# Antibody mutations against a Bacillus acyl carrier protein

The target was an acyl carrier protein from Bacillus, or possibly one domain of it. The starting antibody Fv was modelled against a helical surface and the neighbouring N-terminal loop. Every structure and outcome described here came from computation and, though plausible, has not been confirmed by experiment.

Target sequence: MQKGPMLMENNIEESLRNILSEISDNQNTFSIDDNEEINLNSIEFIKLIVELENYFGIEFDAEQLIDSNYNTIRKLVTFIKEKL

Starting Fv: VH: QVQLQQSGAELARPGASVKLSCKATGYDFKYYYIQWVKQRPGQGMEWIGAIDPYFGTTRYTQKFKGKATLTADKSSSTAFMQLRSLASEDSAVYYCARIKLPNRLVDFAYWGQGTTLTVSS VL: QAVVTQESALTTSPGETVTLTCRSSTGAVTTSNYANWVQEKPDHLFTGLIGGTSNRLPGVPARFSGSLIGDKAALTITGAQTEDEAIYFCALAYDDVWVFGGGTKLTVL

Computed backbone of the complex, before any changes:
Amino acid sequence: MQKGPMLMENNIEESLRNILSEISDNQNTFSIDDNEEINLNSIEFIKLIVELENYFGIEFDAEQLIDSNYNTIRKLVTFIKEKL
Amino acid sequence: QVQLQQSGAELARPGASVKLSCKATGYDFKYYYIQWVKQRPGQGMEWIGAIDPYFGTTRYTQKFKGKATLTADKSSSTAFMQLRSLASEDSAVYYCARIKLPNRLVDFAYWGQGTTLTVSS
Amino acid sequence: QAVVTQESALTTSPGETVTLTCRSSTGAVTTSNYANWVQEKPDHLFTGLIGGTSNRLPGVPARFSGSLIGDKAALTITGAQTEDEAIYFCALAYDDVWVFGGGTKLTVL
Repeated sequence: MQKGPMLMENNIEESLRNILSEISDNQNTFSIDDNEEINLNSIEFIKLIVELENYFGIEFDAEQLIDSNYNTIRKLVTFIKEKL
Repeated sequence: QVQLQQSGAELARPGASVKLSCKATGYDFKYYYIQWVKQRPGQGMEWIGAIDPYFGTTRYTQKFKGKATLTADKSSSTAFMQLRSLASEDSAVYYCARIKLPNRLVDFAYWGQGTTLTVSS
Repeated sequence: QAVVTQESALTTSPGETVTLTCRSSTGAVTTSNYANWVQEKPDHLFTGLIGGTSNRLPGVPARFSGSLIGDKAALTITGAQTEDEAIYFCALAYDDVWVFGGGTKLTVL
């Protein structure tokens, strides 16, 4: 499958942080260090995964949908890049 | 089914401004860019720019920077294009069309029906 | 700004194969230009056919295919039909903006 033009490609981390800040009740989520754990409850985590799948047009692996696999900005950015 | 319904024809005087609309139905508006295209008779089509409704971010072809302003209202699933300082060369049919995000095939599958703008002195 | 060039007109007959081309003024068209093909039928009816060089869009008949041929993007209609008489536009992406070609009027008779 050929990738589309990368109109917002250089913004993967920024888009991720903005989506996360809209989902999380934590006021500091946008500025969290990229290796720091993102503390989300189960509802927030599922909302994040769904929004990332819809916005980036990707699918997360169902077998790996456990919190610790996606609990930092760095892990999420790495996964998104791999699926793009 | 995906549908883009554009606002009706506009008649304007030189120097005025106009705001055109493009209402989306049949899909989740915020996940797809809306682009705008200008078509003058016999002169083909010009890409004006696009908006990401999710974040409100925009891109414009250089010719249209300062001429066009793109906005989107997620609550009404409507994209807007304002054209300012109208002149006779702005008379055209304007289309909105949907674009898919980066890891999917970018496509121009769905178009609005067009809005005719006539600028007359 | 880049200029995208298409044949102004082509004529074909029902059942024949016809190929429309799309050339970039900046050099060879590659997959990074994400060539799109759009059909305009009478009364401003626009429909997307091909996205990302070769991907057929929903509902588009299998006779339409997209490819790169030499330095150009190409739209091939294999077994043209009378309803394929239309104007065909290509669009090429250059970074984050799009440029349309002038359109090819295809006559089927």

Numbering runs sequentially along each chain. At the start, target Tyr55 lay against heavy Tyr31, Tyr54 and Phe55 and formed a hydrogen bond with heavy Asp52. Heavy Tyr31 and Tyr54 also hydrogen-bonded to target Glu51 and Glu22, respectively. The light chain met the target loop from Gln2 to Pro5.

## Heavy Asp52Glu and Phe55Tyr

Predicted affinity fell sharply with heavy Asp52Glu and Phe55Tyr. In CDR-H2, Asp52 had hydrogen-bonded to target Tyr55, while Phe55 had rested against target Ser15, Asn18, Ile19 and Tyr55. Both mutations lengthened a side chain and may have crowded this surface, but the variant had no reliable pose to show it.

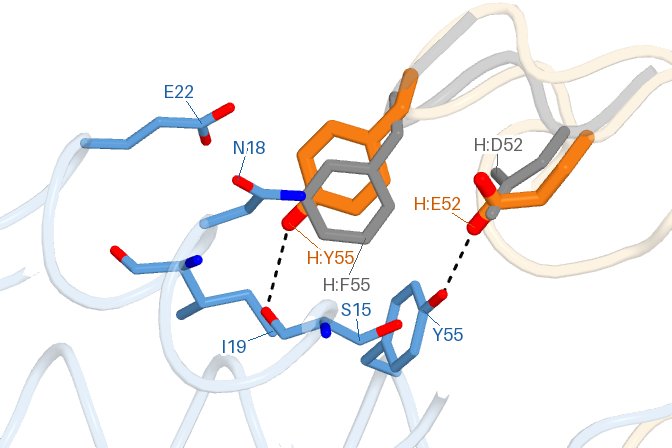
Heavy Asp52Glu and Phe55Tyr near target Ser15, Asn18, Ile19 and Tyr55, with old side chains gray, new ones orange and target residues blue. Each close-up shows one of several predicted models, with close polar atoms joined by dashes; the discussion ignores those that don't recur across predictions.

## Heavy Tyr31Arg and Asn103Leu

The variant with heavy Tyr31Arg and Asn103Leu came out behind the incumbent, still the starting design, in the prediction. Heavy Tyr31 had covered target Glu51, Asn54 and Tyr55, and heavy Asn103 had touched target Gly57. Arginine can pair with glutamate but may have replaced the ring's packing poorly. The new contacts remained uncertain.

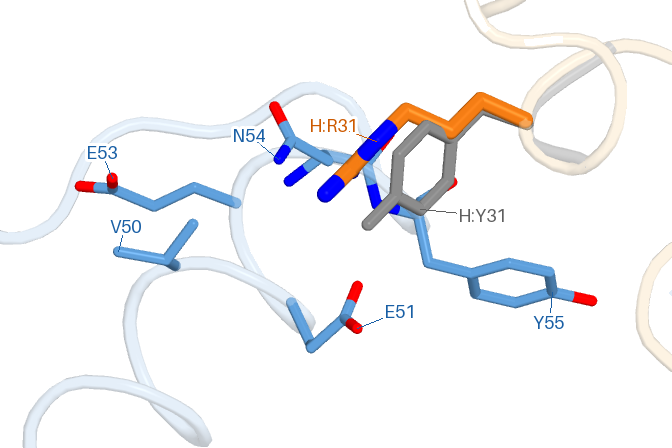
Heavy Tyr31Arg, laid onto the earlier design's pose, beside target Glu51, Asn54 and Tyr55.

## Heavy Tyr54His with light Thr53Leu and Asp96Trp

Combining heavy Tyr54His with light Thr53Leu and Asp96Trp was predicted to diminish binding. Only heavy Tyr54 had made steady contacts, lying against target Ile19 and Tyr55 and hydrogen-bonding to Glu22. A shorter histidine might not span those partners, although no dependable pose emerged and the light mutations could also have contributed.

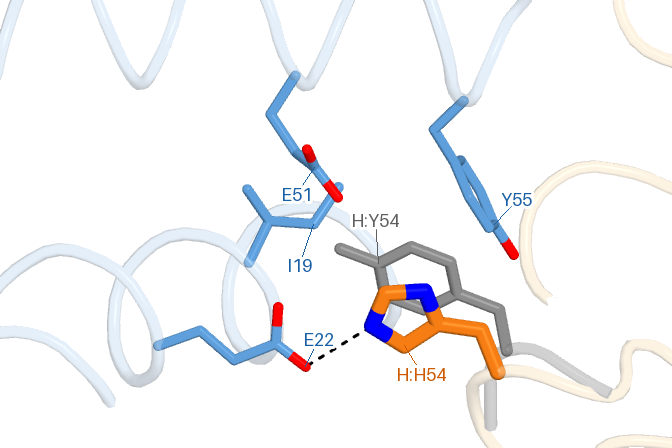
Heavy Tyr54His among target Ile19, Glu22, Glu51 and Tyr55.

## Heavy Tyr54His and Arg104Leu with light Thr31Leu

With heavy Tyr54His and Arg104Leu plus light Thr31Leu, predicted affinity fell. Heavy Arg104 had only grazed target Gly4, and light Thr31 had hydrogen-bonded to target Gln2. The variant could not be placed with confidence. Its shared histidine with the previous variant suggested that heavy Tyr54 mattered, without isolating the effect.

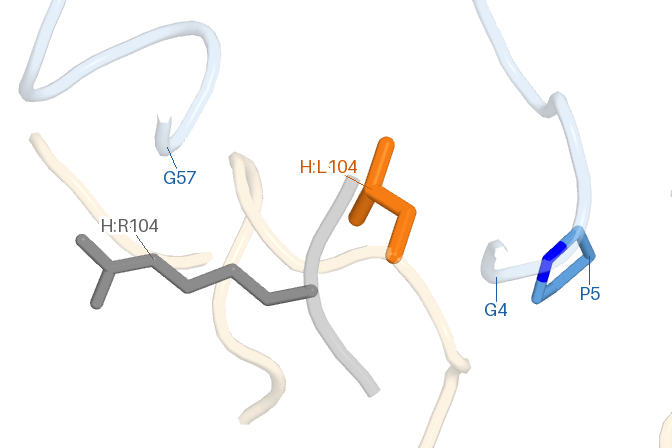
Heavy Arg104Leu, laid onto the earlier design's pose, near target Gly4, Pro5 and Gly57.

## Light Thr31Ala

Light Thr31Ala left predicted affinity about level and was not kept. This CDR-L1 position lost its hydrogen bond to target Gln2, and alanine made no lasting contact. Elsewhere, heavy Tyr54 gained packing against target Glu51. The bond to Gln2 was probably worth little, or its loss was offset.

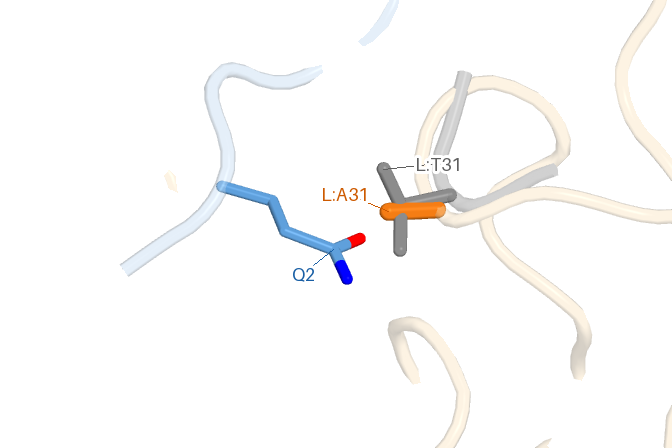
Light Thr31Ala beside target Gln2.

## Heavy Tyr31Asn and Pro102Phe with light Gly52Leu

Heavy Tyr31Asn and Pro102Phe, made with light Gly52Leu, came out behind in the prediction. Neither heavy Pro102 nor light Gly52 had steadily touched the target, whereas heavy Tyr31 had supplied packing and a hydrogen bond to target Glu51. With no trustworthy pose, the missing ring and the added bulk in two loops were both possible causes.

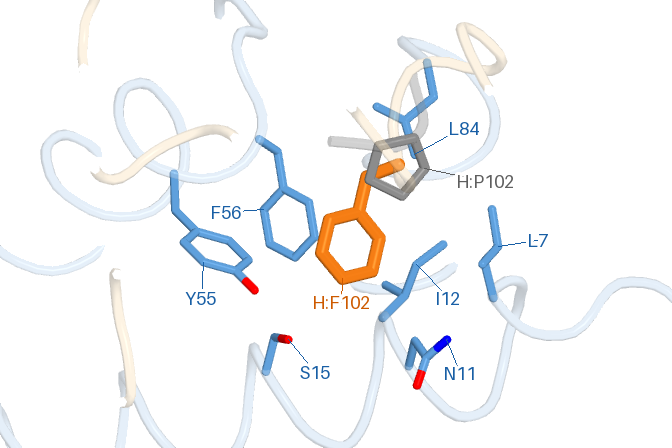
Heavy Pro102Phe with target Leu7, Ile12, Tyr55, Phe56 and Leu84.

## Heavy Tyr33Asp, Ile99Ala and Leu101Arg

Predicted affinity rose with heavy Tyr33Asp, Ile99Ala and Leu101Arg, and this variant became the incumbent. Heavy position 33 traded a glancing contact with target Tyr55 for one with Met6. Heavy position 101 went from brushing target Asn54 and Tyr55 to brushing Gly57, and heavy position 99 had no steady contact before or after.

The pose shifted, however. Heavy Tyr54, Pro102 and Asn103 gained packing against target Glu51, Gly57 and Tyr55, respectively, while heavy Val106 left target Pro5. The benefit probably came from this reseating and could not be assigned to one mutation.

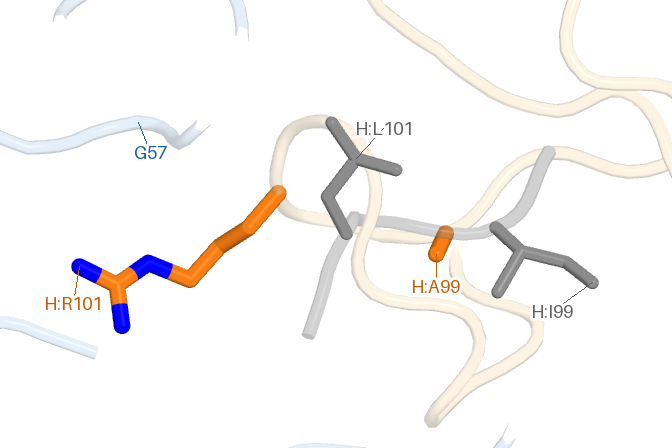
Heavy Leu101Arg and Ile99Ala with target Gly57, the old binder laid onto the new pose.

## Heavy Tyr31Asn

Made alone on the new incumbent, heavy Tyr31Asn was predicted to diminish binding. The CDR-H1 tyrosine had hydrogen-bonded to target Glu51 while lying across Glu51, Asn54 and Tyr55. Asparagine can also donate a hydrogen bond, but it likely lacked the reach and surface to do both jobs. Its own placement was unresolved.

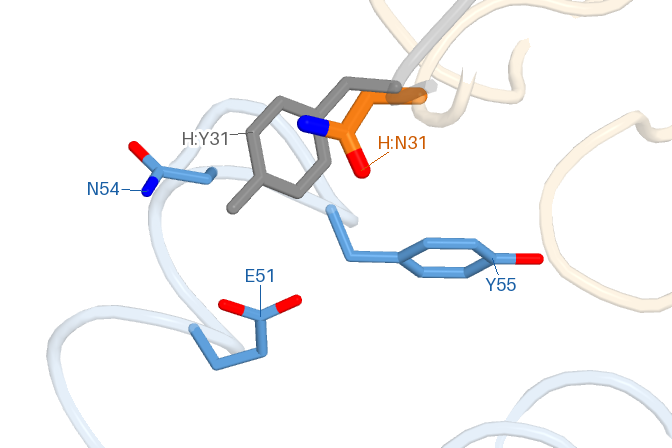
Heavy Tyr31Asn facing target Glu51, Asn54 and Tyr55.

## Heavy Asp52Asn and light Trp98Leu

Together, heavy Asp52Asn and light Trp98Leu were predicted to boost binding greatly, and both were carried forward. Heavy Asn52 kept the hydrogen bond to target Tyr55 and added packing against Met8. In CDR-L3, Trp98 had rested on target Pro5, whereas leucine only skimmed Met6. Heavy Asp33 also gained contact with target Met8, and heavy Thr57 both touched and hydrogen-bonded to target Glu9, while light Tyr34 lost its packing on target Gly4.

Removing the aspartate's charge plausibly let the acidic target Glu9 approach CDR-H2, and the smaller leucine may have made room for the target loop.

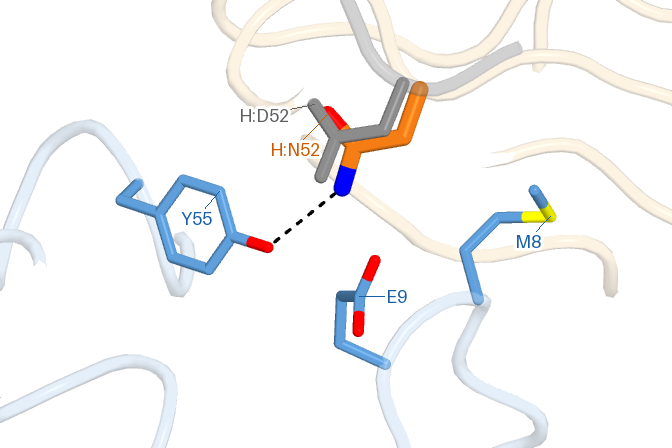
Heavy Asp52Asn with target Met8, Glu9 and Tyr55.

## Light Ser32Pro

The prediction put light Ser32Pro roughly even with the incumbent, which stayed in place. Neither serine nor proline held a steady contact with the target. This part of CDR-L1 apparently tolerated a more constrained backbone without profiting from it.

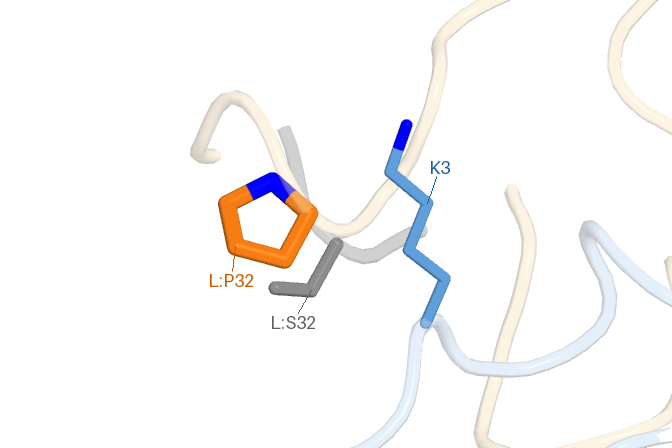
Light Ser32Pro shown with target Lys3.

## Light Leu98Asp

Light Leu98Asp came out far behind in the prediction. The leucine's faint contact with target Met6 disappeared and the pose shifted. Heavy Asp33 and Asn52 lost their packing on target Met8, and heavy Thr57 lost its hydrogen bond to target Glu9. New packing of heavy Arg101 on target Gly57 and heavy Pro102 on target Tyr55 did not make up the difference. A charge near the hydrophobic stretch of the target loop likely unsettled it.

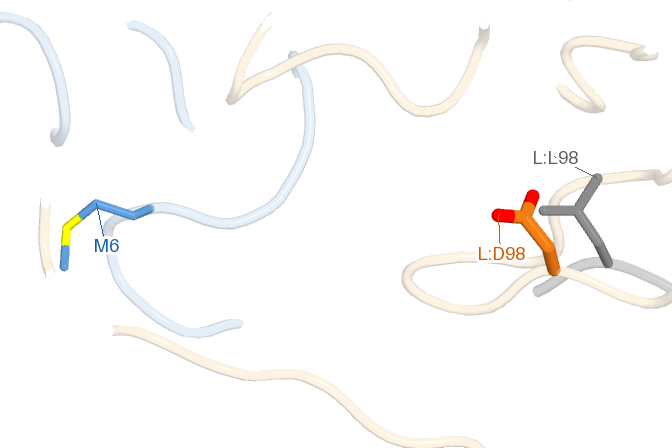
Light Leu98Asp near target Met6.

## Heavy Asn52Asp and Leu105Ile

Predicted affinity fell steeply with heavy Asn52Asp and Leu105Ile. The restored aspartate bonded to and lay against target Tyr55 but gave up Met8. Heavy Leu105 had formed a backbone-to-backbone hydrogen bond with target Met6 and nestled against Met6 and Met8, whereas isoleucine merely grazed Leu7. As the pose moved, heavy Asp33 lost target Met8 and heavy Thr57 lost target Glu9. This fitted repulsion between heavy Asp52 and target Glu9, although isoleucine's branching near the backbone may also have disturbed CDR-H3.

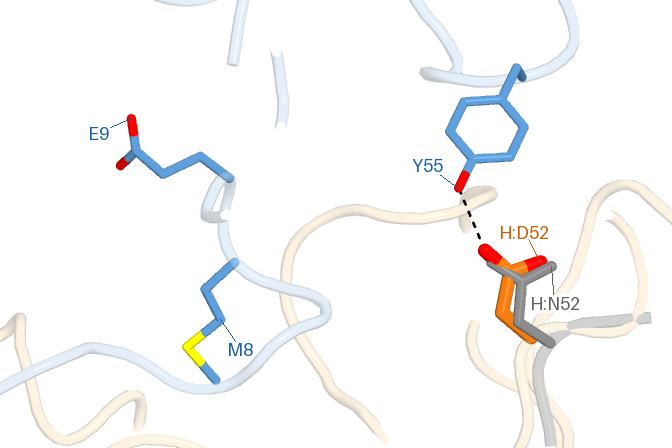
Heavy Asn52Asp with target Met8, Glu9 and Tyr55.

## Heavy Asp33Leu

Heavy Asp33Leu came out ahead in the prediction and became the incumbent. Both side chains lay against target Met8, but leucine offered a nonpolar surface and probably avoided the cost of stripping water from a carboxylate. Heavy Asn52 also gained a hydrogen bond to target Glu9, perhaps helped by the reduced negative charge, while heavy Leu105 lost contact with target Met8.

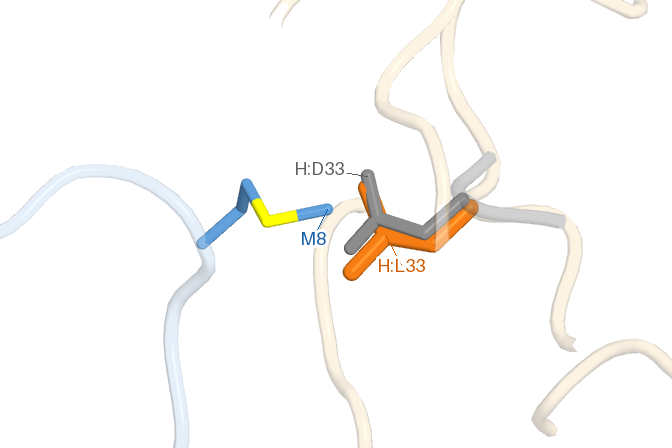
Heavy Asp33Leu beside target Met8.

## Heavy Phe55Met and Arg101Asn

The pair heavy Phe55Met and Arg101Asn was predicted to diminish binding. Methionine retained the phenylalanine's contacts with target Glu9, Ser15, Asn18 and Tyr55 and added Ile19. Heavy Arg101 had by then been hydrogen-bonding to the backbone of target Gly57, and the shorter asparagine made no steady contact. Either that loss or the exchange of a rigid ring for a flexible chain could have been responsible.

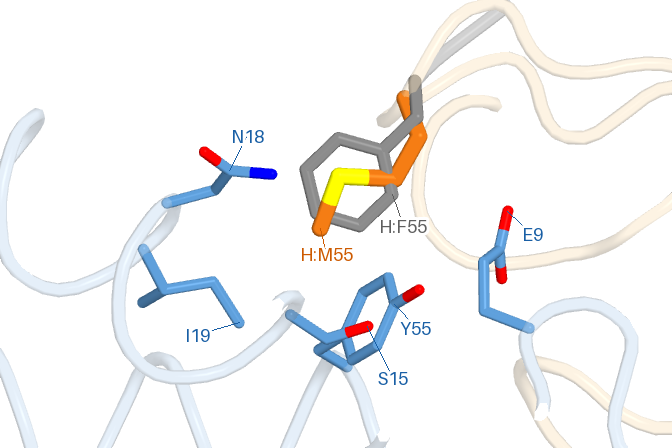
Heavy Phe55Met among target Glu9, Ser15, Asn18, Ile19 and Tyr55.

## Heavy Pro102Asn and Leu105Tyr

A large fall in predicted affinity followed heavy Pro102Asn and Leu105Tyr. Heavy position 102 exchanged packing on target Gly57 for a hydrogen bond to the backbone of Asn54. Heavy position 105 lost both its backbone bond and its packing with target Met6, meeting Lys3 and Gly4 instead. Heavy Val106 picked up target Leu7, but target Glu9 lost its bonds to heavy Asn52 and Thr57 and its contact with heavy Phe55. The bulkier, less constrained CDR-H3 may have displaced the target loop.

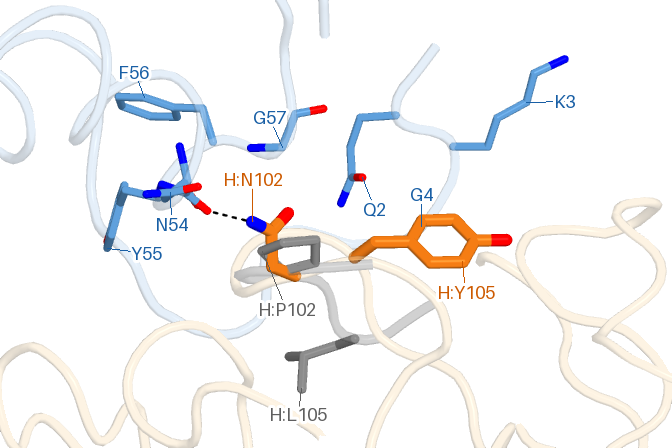
Heavy Pro102Asn and Leu105Tyr with target Lys3, Gly4, Asn54 and Gly57.

## Heavy Tyr54Arg and Pro102Ile

Heavy Tyr54Arg with Pro102Ile finished far behind the incumbent in the prediction. Heavy Tyr54 had lain against target Ile19, Glu51 and Tyr55 and hydrogen-bonded to Glu22 and Glu51, while heavy Pro102 had touched target Gly57. Arginine suited the glutamates in charge but perhaps not in shape, and losing proline may have altered CDR-H3. No reliable pose was available to separate these explanations.

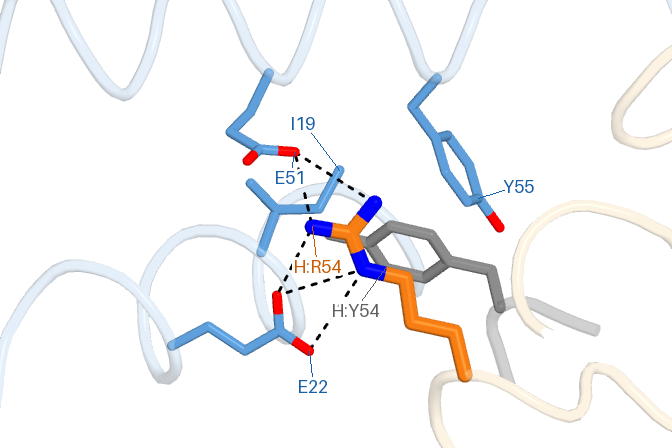
Heavy Tyr54Arg among target Ile19, Glu22, Glu51 and Tyr55.

## Heavy Tyr33Leu, Asp52Asn, Ile99Ala and Leu101Arg with light Trp98Leu

The best design overall was the incumbent established by heavy Asp33Leu. It differed from the start by heavy Tyr33Leu, Asp52Asn, Ile99Ala and Leu101Arg and light Trp98Leu. Its predicted affinity was far higher than the starting design's, and its interface was modelled with confidence.

Final Fv: VH: QVQLQQSGAELARPGASVKLSCKATGYDFKYYLIQWVKQRPGQGMEWIGAINPYFGTTRYTQKFKGKATLTADKSSSTAFMQLRSLASEDSAVYYCARAKRPNRLVDFAYWGQGTTLTVSS VL: QAVVTQESALTTSPGETVTLTCRSSTGAVTTSNYANWVQEKPDHLFTGLIGGTSNRLPGVPARFSGSLIGDKAALTITGAQTEDEAIYFCALAYDDVLVFGGGTKLTVL

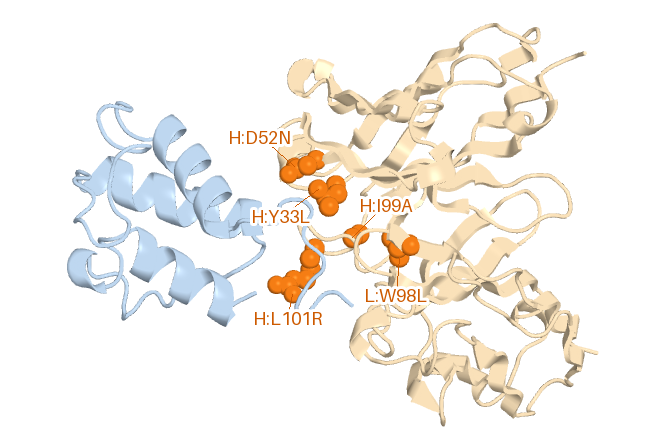
The whole final complex, with the target pale blue, the binder pale orange and side chains that differ from the start as orange spheres.

## What the predictions favored

On the helical surface, the predictions favored aromatic side chains around target Tyr55. Tyrosines at heavy positions 31 and 54 combined packing with hydrogen bonds to the target's glutamates, with heavy Phe55 alongside. Of these, only Tyr31 was tested alone.

Along the target loop from Met6 to Glu9, they favored uncharged partners: leucine at heavy 33 against Met8, asparagine at heavy 52 bridging Glu9 and Tyr55, threonine at heavy 57 bonding to Glu9, and leucines at heavy 105 and light 98 near Met6. Heavy Arg59 and Arg101 bonded to the target backbone, and heavy Pro102 rested on target Gly57, though none of these three was tested in isolation.

The predictions argued against acidic side chains at heavy 33 and light 98, and probably at heavy 52, and against replacing the aromatic rings around target Tyr55. Variants that loosened the hold on target Met6 to Glu9 fared much worse, even when they gained contacts elsewhere.